Q: What is the target, and where does the binder sit?

A: It is a histidine kinase from Pseudonocardia, possibly just one domain. The site is a mostly helical surface of hydrophobic side chains bordered by charged ones.

Q: Here is the target: MTVDPVWRGADAVPPSPDGRAAGWPQWSHRRALERRLHDGAALRISALALRLGLVRCRLPDDDAELHEAVDDVQDELHAVLQELRGIAAELYPPLLDEAGLGPALREETGRRGVPATIDVPDERFGPAAEGAAYFAVVAGLGRPAGRITLTARRDRGDLLLRMDGADVAHASHFRDGAGPLGGSVVVTAGSTPDTTTITARFPCG

And here is the starting minibinder, of 72 residues: SDRIYRLLRNLLRNLEEFLEAARRSGNREALEAFSDFMEELRDLVGDNPELSRALREIESRYDDVARELRNA

Computed backbone of the complex, before any changes:
């Protein structure tokens, strides 16, 4: 086995001392909730909007008060729909489910304006590991930072993710994500002053 | 979460205002067409206790207005 310099020391990342937790249900709950909001509530609200159009067709043209009342209902219905779509995207981004960890991280770092080098393979790691890793990284992006480097690979059946250029405070988000899956986190000095490298193991199954 | 419930409560309030406007306009046909909207909204609200209570009041008002317009 050859040791990749990017992954030097990654084999020493120990399992979390707590080992066992409810982490899989957390990400599973987010994914299931996103699907219910998208497939159920959003579709029902879209059907409501269509039915409201039928009501509008029955209104007398010269009753401005009644048309305005229907407009007010329609405006609020659209506001609910937009809020539901926003919540679903925050709970479990569709791109993460559809295309995996790399594309989702590229989209989110781009949206936040965080300069990032992202070297994550197209390989899929399963929804629990992908969710935990994604949200651990995104939560760590809450503070302005310089360029970060995100690399990932499968190691001994697990997702091994490295974030270089992180703030040391970001490690808690990685522990929160990896710990419940029985994973682990190692924090080392970063490539630049005042930064850290966080290496996290997310068991895939 | 809290924002969604606020928006849904606002929706229900706007529906109450619509029912009063429909009563004043006397448009029985448009009110009857609204019946399918009310059924779908009931399905959306489901078992949420606060929203269900508000929706039941609106459903009762809808029935009252429909009866009033039918008897006019």

How are replacements in the binder judged?

A: Each trial is compared with the template, the best design so far. Structures and outcomes are model predictions, so experiments might disagree.

Q: True or false: the Leu8 to Glu variant and the template bind about equally?

A: False; it is predicted to bind worse. Leu8 rests against target Val80, and the variant has no reliable pose. A charge probably suits that hydrophobic spot poorly.

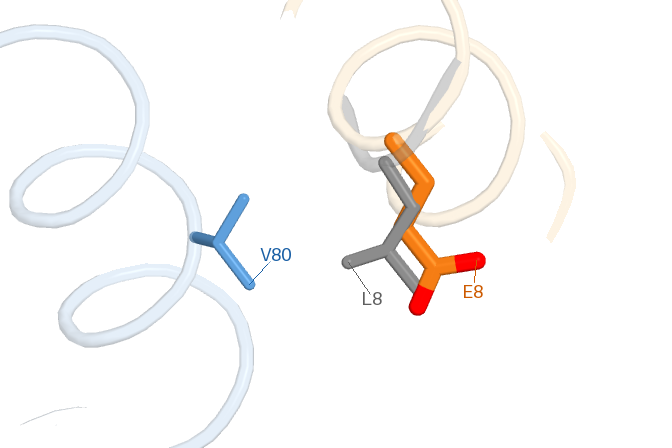
Leu8 to Glu beside target Val80, with the old side chain gray, the new one orange and target residues blue. Each close-up shows one of several predicted models, with close polar atoms joined by dashes; the text goes by what most predictions agree on, which may be fewer bonds.

Q: I'm curious whether Asn14 to Arg holds the target more firmly.

A: Yes, more firmly by prediction, and it enters the template. Asn14 touches target Asp72 and Val73, hydrogen bonding to the Asp72 backbone. Arginine trades that bond for a salt bridge to Asp72 and also reaches target Glu76. Its length and positive charge seem to suit this acidic edge.

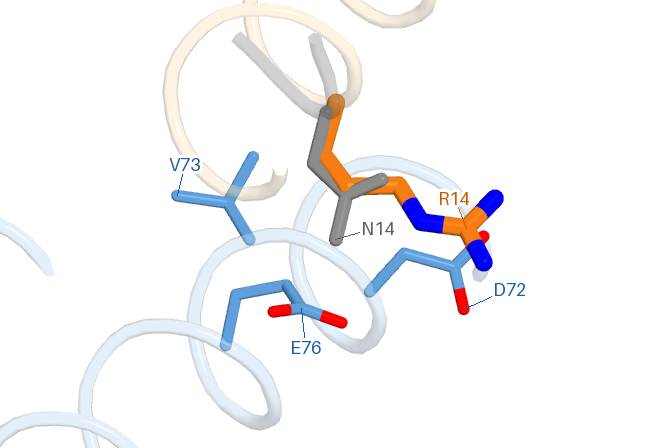
Asn14 to Arg with target Asp72, Val73 and Glu76.

Q: I'm thinking about Leu11 to Lys with Pro49 to Val. Worth it?

A: Probably not; predicted binding falls sharply. Leu11 lies against target Val73, Glu76 and Leu77, while Pro49 has no lasting target contact. The variant cannot be placed with confidence. Burying lysine's charge is a likely cause, though this pair cannot establish that.

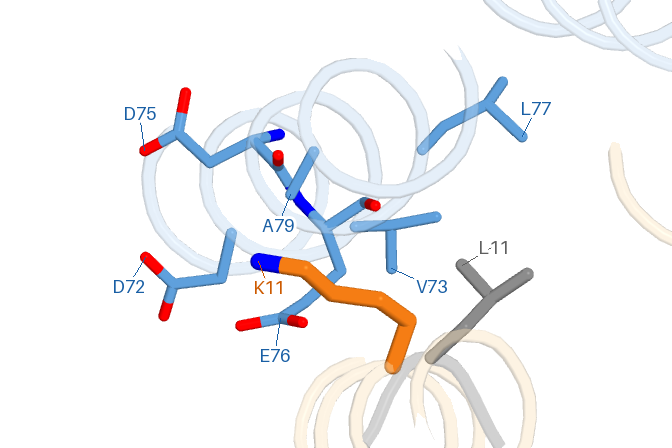
Leu11 to Lys, laid onto the earlier pose, near target Val73, Glu76 and Leu77.

Q: I'm tempted to drop Phe18 to Val with Phe34 to Gln. Would I miss a better binder?

A: No, predicted binding declines. Valine keeps Phe18's contacts with target Ala69 and Val70 but loses Leu66, and glutamine gives up Phe34's packing against target Leu52 and Val55. Either loss of hydrophobic coverage could matter.

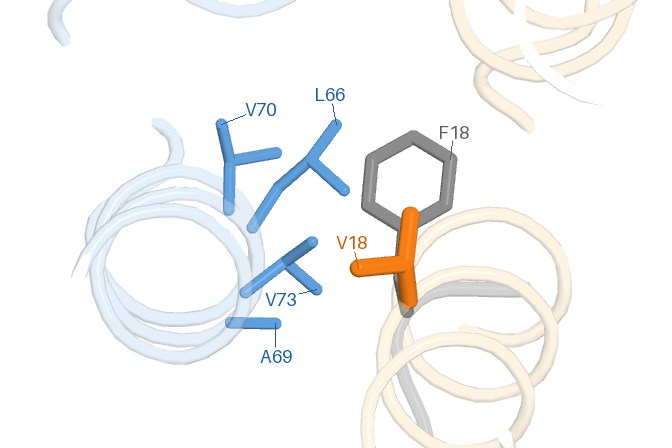
Phe18 to Val with target Leu66, Ala69, Val70 and Val73.

Q: Does Ile4 to Gln leave binding intact?

A: No, it impairs modelled binding. Ile4 meets target Glu83, Leu84 and Ile87, whereas glutamine retains only Ile87. A polar amide appears to be a poor substitute on this largely hydrophobic patch.

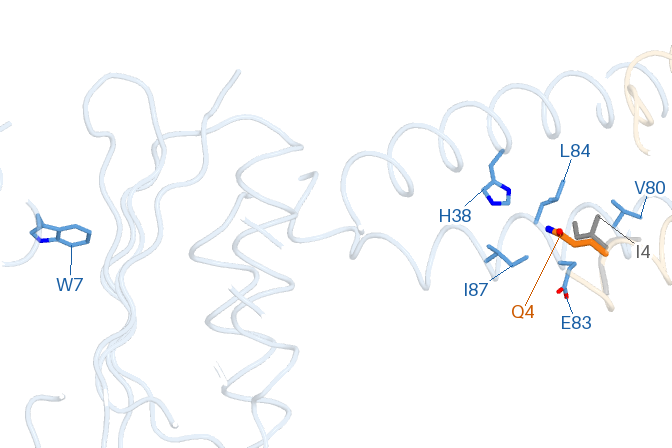
Ile4 to Gln with target Glu83, Leu84 and Ile87.

Q: True or false: Ile4 to Leu with Ala22 to Pro binds about as well as the template?

A: False; the prediction is far worse. The template has Ile4 on that same patch and Ala22 grazing target Leu66, but the variant finds no dependable pose. Proline may disrupt the binder's first helix, although leucine's share is unknown.

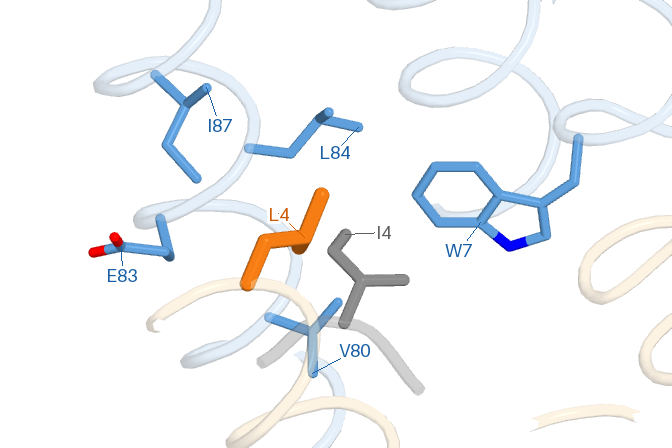
Ile4 to Leu with target Glu83, Leu84 and Ile87.

Q: Would Ser1 to Tyr with Leu44 to Trp give a firmer hold?

A: No, a looser one is predicted. Tyrosine loses Ser1's faint contacts with target Glu83 and Ile87. Tryptophan keeps Leu44's contacts with target Arg44 and Ile45 and adds Ala41, Leu48, Val80 and Leu84. Salt bridges form to target Arg44, but binder Arg14 loses its bridge to target Asp72. The extra bulk may shift the interface unfavorably.

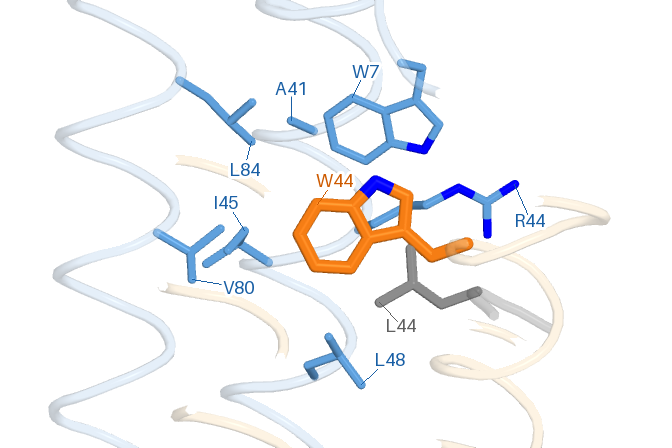
Leu44 to Trp with target Ala41, Arg44, Ile45, Leu48, Val80 and Leu84.

Q: Is Arg14 to Met worth making?

A: Probably not; binding is expected to fall. Methionine still touches target Asp72 and Val73, but lacks the salt bridge and the contact with target Glu76. With asparagine also behind arginine, this suggests that a long side chain is not enough and the charge helps.

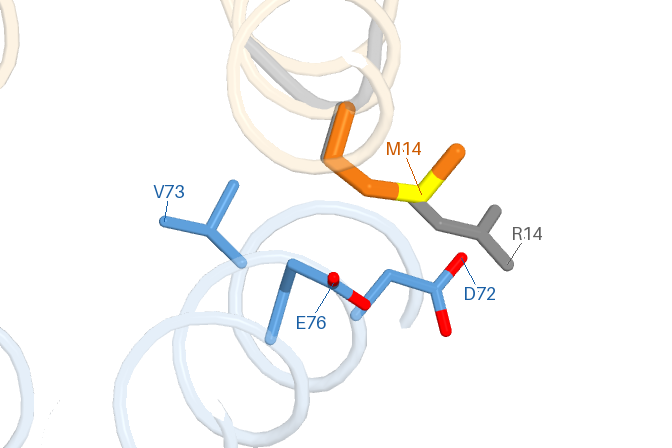
Arg14 to Met, with the old binder laid onto the new pose, beside target Asp72, Val73 and Glu76.

Q: If I skip Leu7 to Gly with Ala21 to Asp, do I miss an improvement?

A: No, computed binding declines. Leu7 covers target Ala79, Val80 and Glu83, while glycine only brushes target Glu76 and Val80. Ala21 touches target Glu65, so aspartate there brings like charges together. Binder Arg14's salt bridge also disappears. Lost packing, repulsion or a floppier helix could each contribute.

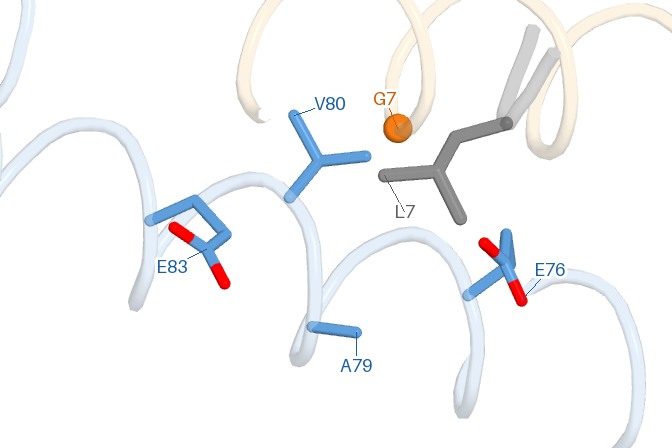
Leu7 to Gly with target Glu76, Ala79, Val80 and Glu83.

Q: Does binding survive Leu11 to Lys alone?

A: No, it is predicted to suffer badly. Leucine's fit against target Val73, Glu76 and Leu77 gives way to an uncertain pose. Lysine thus does harm without the Pro49 replacement, probably because this position needs hydrophobic packing despite the nearby acid.

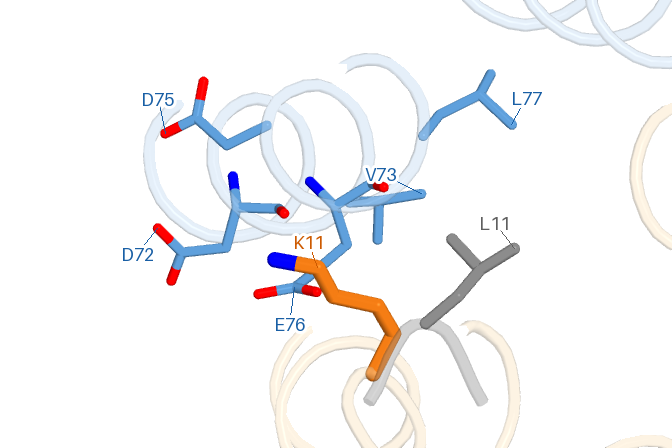
Leu11 to Lys, laid onto the earlier pose, with target Asp72, Val73, Glu76 and Leu77.

Q: True or false: Arg3 to Pro with Leu8 to Ile roughly matches the template?

A: True, by prediction, and the template stays. Isoleucine touches target Val80 as leucine does. Proline keeps Arg3's contact with target Glu83 without the salt bridge, which suggests that bridge is dispensable.

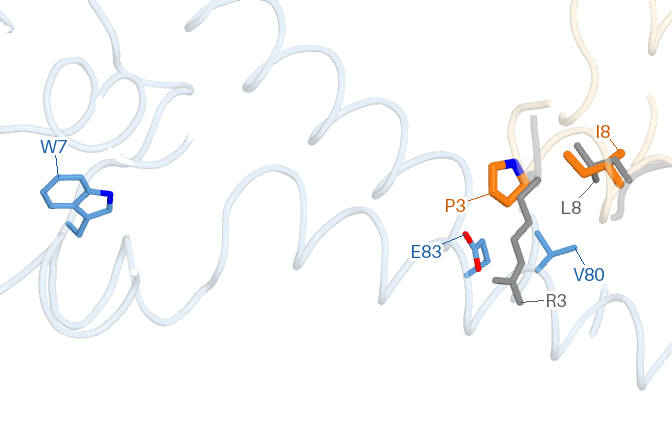
Leu8 to Ile and Arg3 to Pro with target Trp7, Val80 and Glu83.

Q: I wonder whether Leu7 to Ala with Ala22 to Gly binds more firmly.

A: Yes, it is predicted to, and both are carried forward. Ala7 keeps target Val80 but gives up Ala79 and Glu83, and position 22 still skims target Leu66. Elsewhere, binder Phe18 gains target Val73 and binder Ala21 gains target Leu66, while some other contacts vanish. Smaller side chains may let the helix settle differently, but neither replacement can be credited alone.

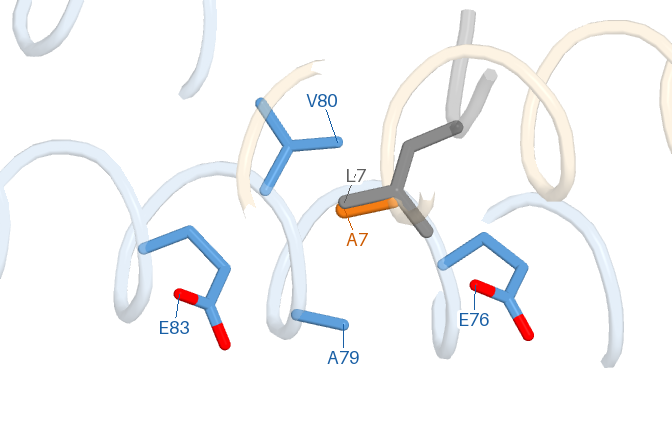
Leu7 to Ala with target Ala79, Val80 and Glu83.

Q: How about Ala7 to Asp with Ser25 to Met? Worth it?

A: Probably not; a large drop is predicted. In the template, Ala7 touches target Val80 and Ser25 hydrogen bonds to target Asp63. The variant has no trustworthy pose. A charge beside valine and acidic neighbors could be responsible, as could losing serine's hydroxyl.

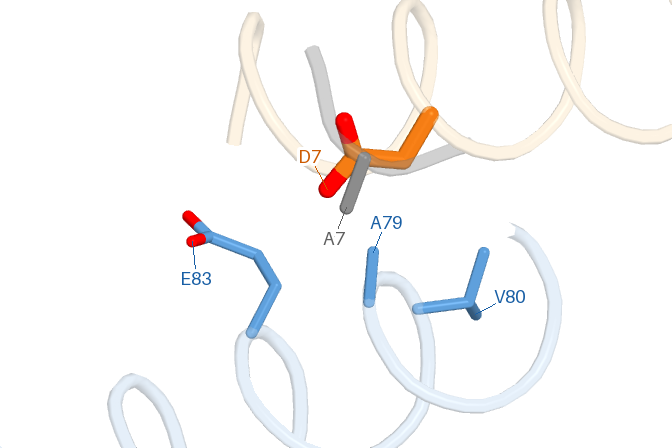
Ala7 to Asp with target Ala79, Val80 and Glu83.

Q: I'm tempted to leave out Ala33 to Val. Would I miss a better binder?

A: Yes, predicted binding improves, and it joins the template. Alanine grazes target Val55, while valine also lightly reaches target Arg51 and Leu52. Binder Leu44 gains target Leu84 too. Valine may fill spare room, though such light contacts make that tentative.

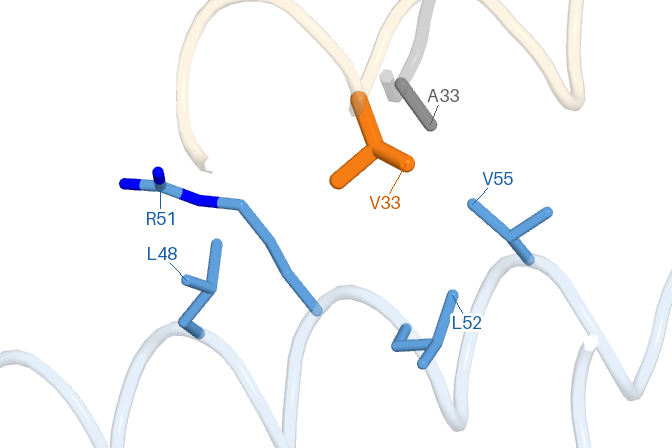
Ala33 to Val with target Arg51, Leu52 and Val55.

Q: Does Arg3 to Gly with Asn10 to Asp leave binding intact?

A: Yes, modelled binding even improves, so both are kept. Glycine loses the salt bridge to target Glu83 and scarcely reaches it. Aspartate touches target Glu76 as asparagine does, now with like charges close together. These contacts do not explain the gain.

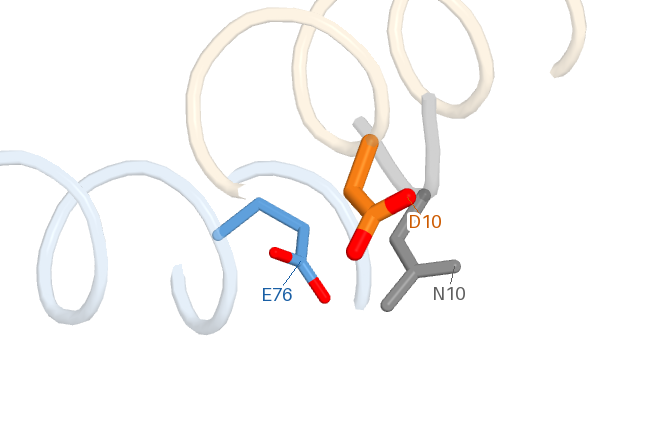
Asn10 to Asp beside target Glu76.

Q: True or false: on this template, Ile4 to Gln makes little difference?

A: False; predicted binding is worse again. Glutamine loses target Glu83 and Leu84 and keeps Ile87, reinforcing the case for a hydrophobic side chain here.

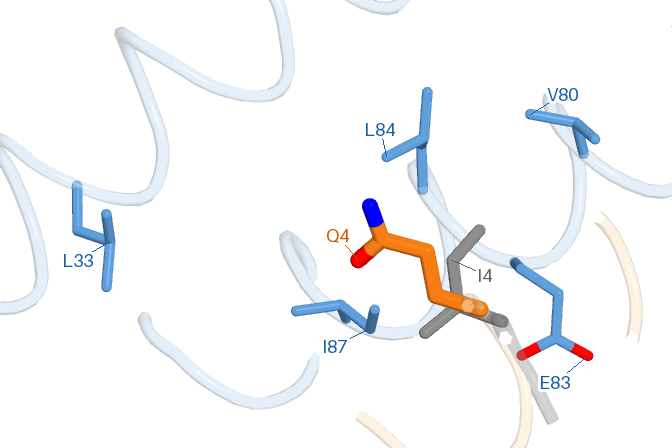
Ile4 to Gln near target Val80, Glu83, Leu84 and Ile87.

Q: Is the target held more firmly with Leu44 to Gln and Leu55 to His?

A: No, less firmly in the prediction. Position 44 exchanges packing against target Ile45 for a backbone hydrogen bond with target Arg36, and binder Phe37 loses target Val73. Binder position 55 has no steady target contact either way, so any effect there may act through the fold.

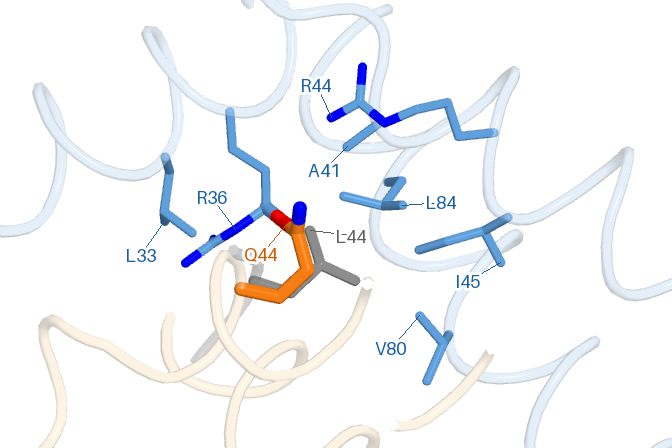
Leu44 to Gln with target Arg36, Arg44 and Ile45.

Q: Which design comes out best?

A: The one carrying Arg3 to Gly, Leu7 to Ala, Asn10 to Asp, Asn14 to Arg, Ala22 to Gly and Ala33 to Val. It is predicted to bind far better than the start, with a confidently modelled interface.

Its sequence is: SDGIYRALRDLLRRLEEFLEAGRRSGNREALEVFSDFMEELRDLVGDNPELSRALREIESRYDDVARELRNA

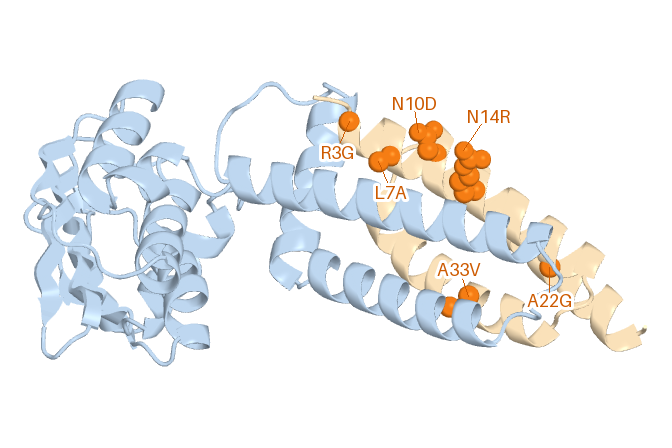
The final complex, with the target pale blue, the binder pale orange and side chains that differ from the start as orange spheres.

Q: What does this target want from a binder?

A: The predictions favor a hydrophobic face on two helices. On the first, binder Ile4, Leu8, Leu11, Leu15 and Phe18 follow the target from Ile87 past Val80 and Val73 to Leu66. On the second, binder Phe37 covers target Leu48 and Leu52, binder Leu44 meets target Ile45, and valine is preferred to alanine at binder position 33. Alanine suits binder position 7, at least alongside Gly22.

At the rim, they favor binder Arg14 against target Asp72. Binder Arg24, Glu29, Asp36 and Glu40 also pair with target Glu65, Arg58, Arg51 and Arg44, respectively, though no trial replaces them.

In the binder, the predictions disfavor Glu8, Lys11, Gln4 and a neutral replacement for Arg14. Paired replacements argue less certainly against Asp7, Pro22, shrinking Phe18, and putting tryptophan or glutamine in place of Leu44.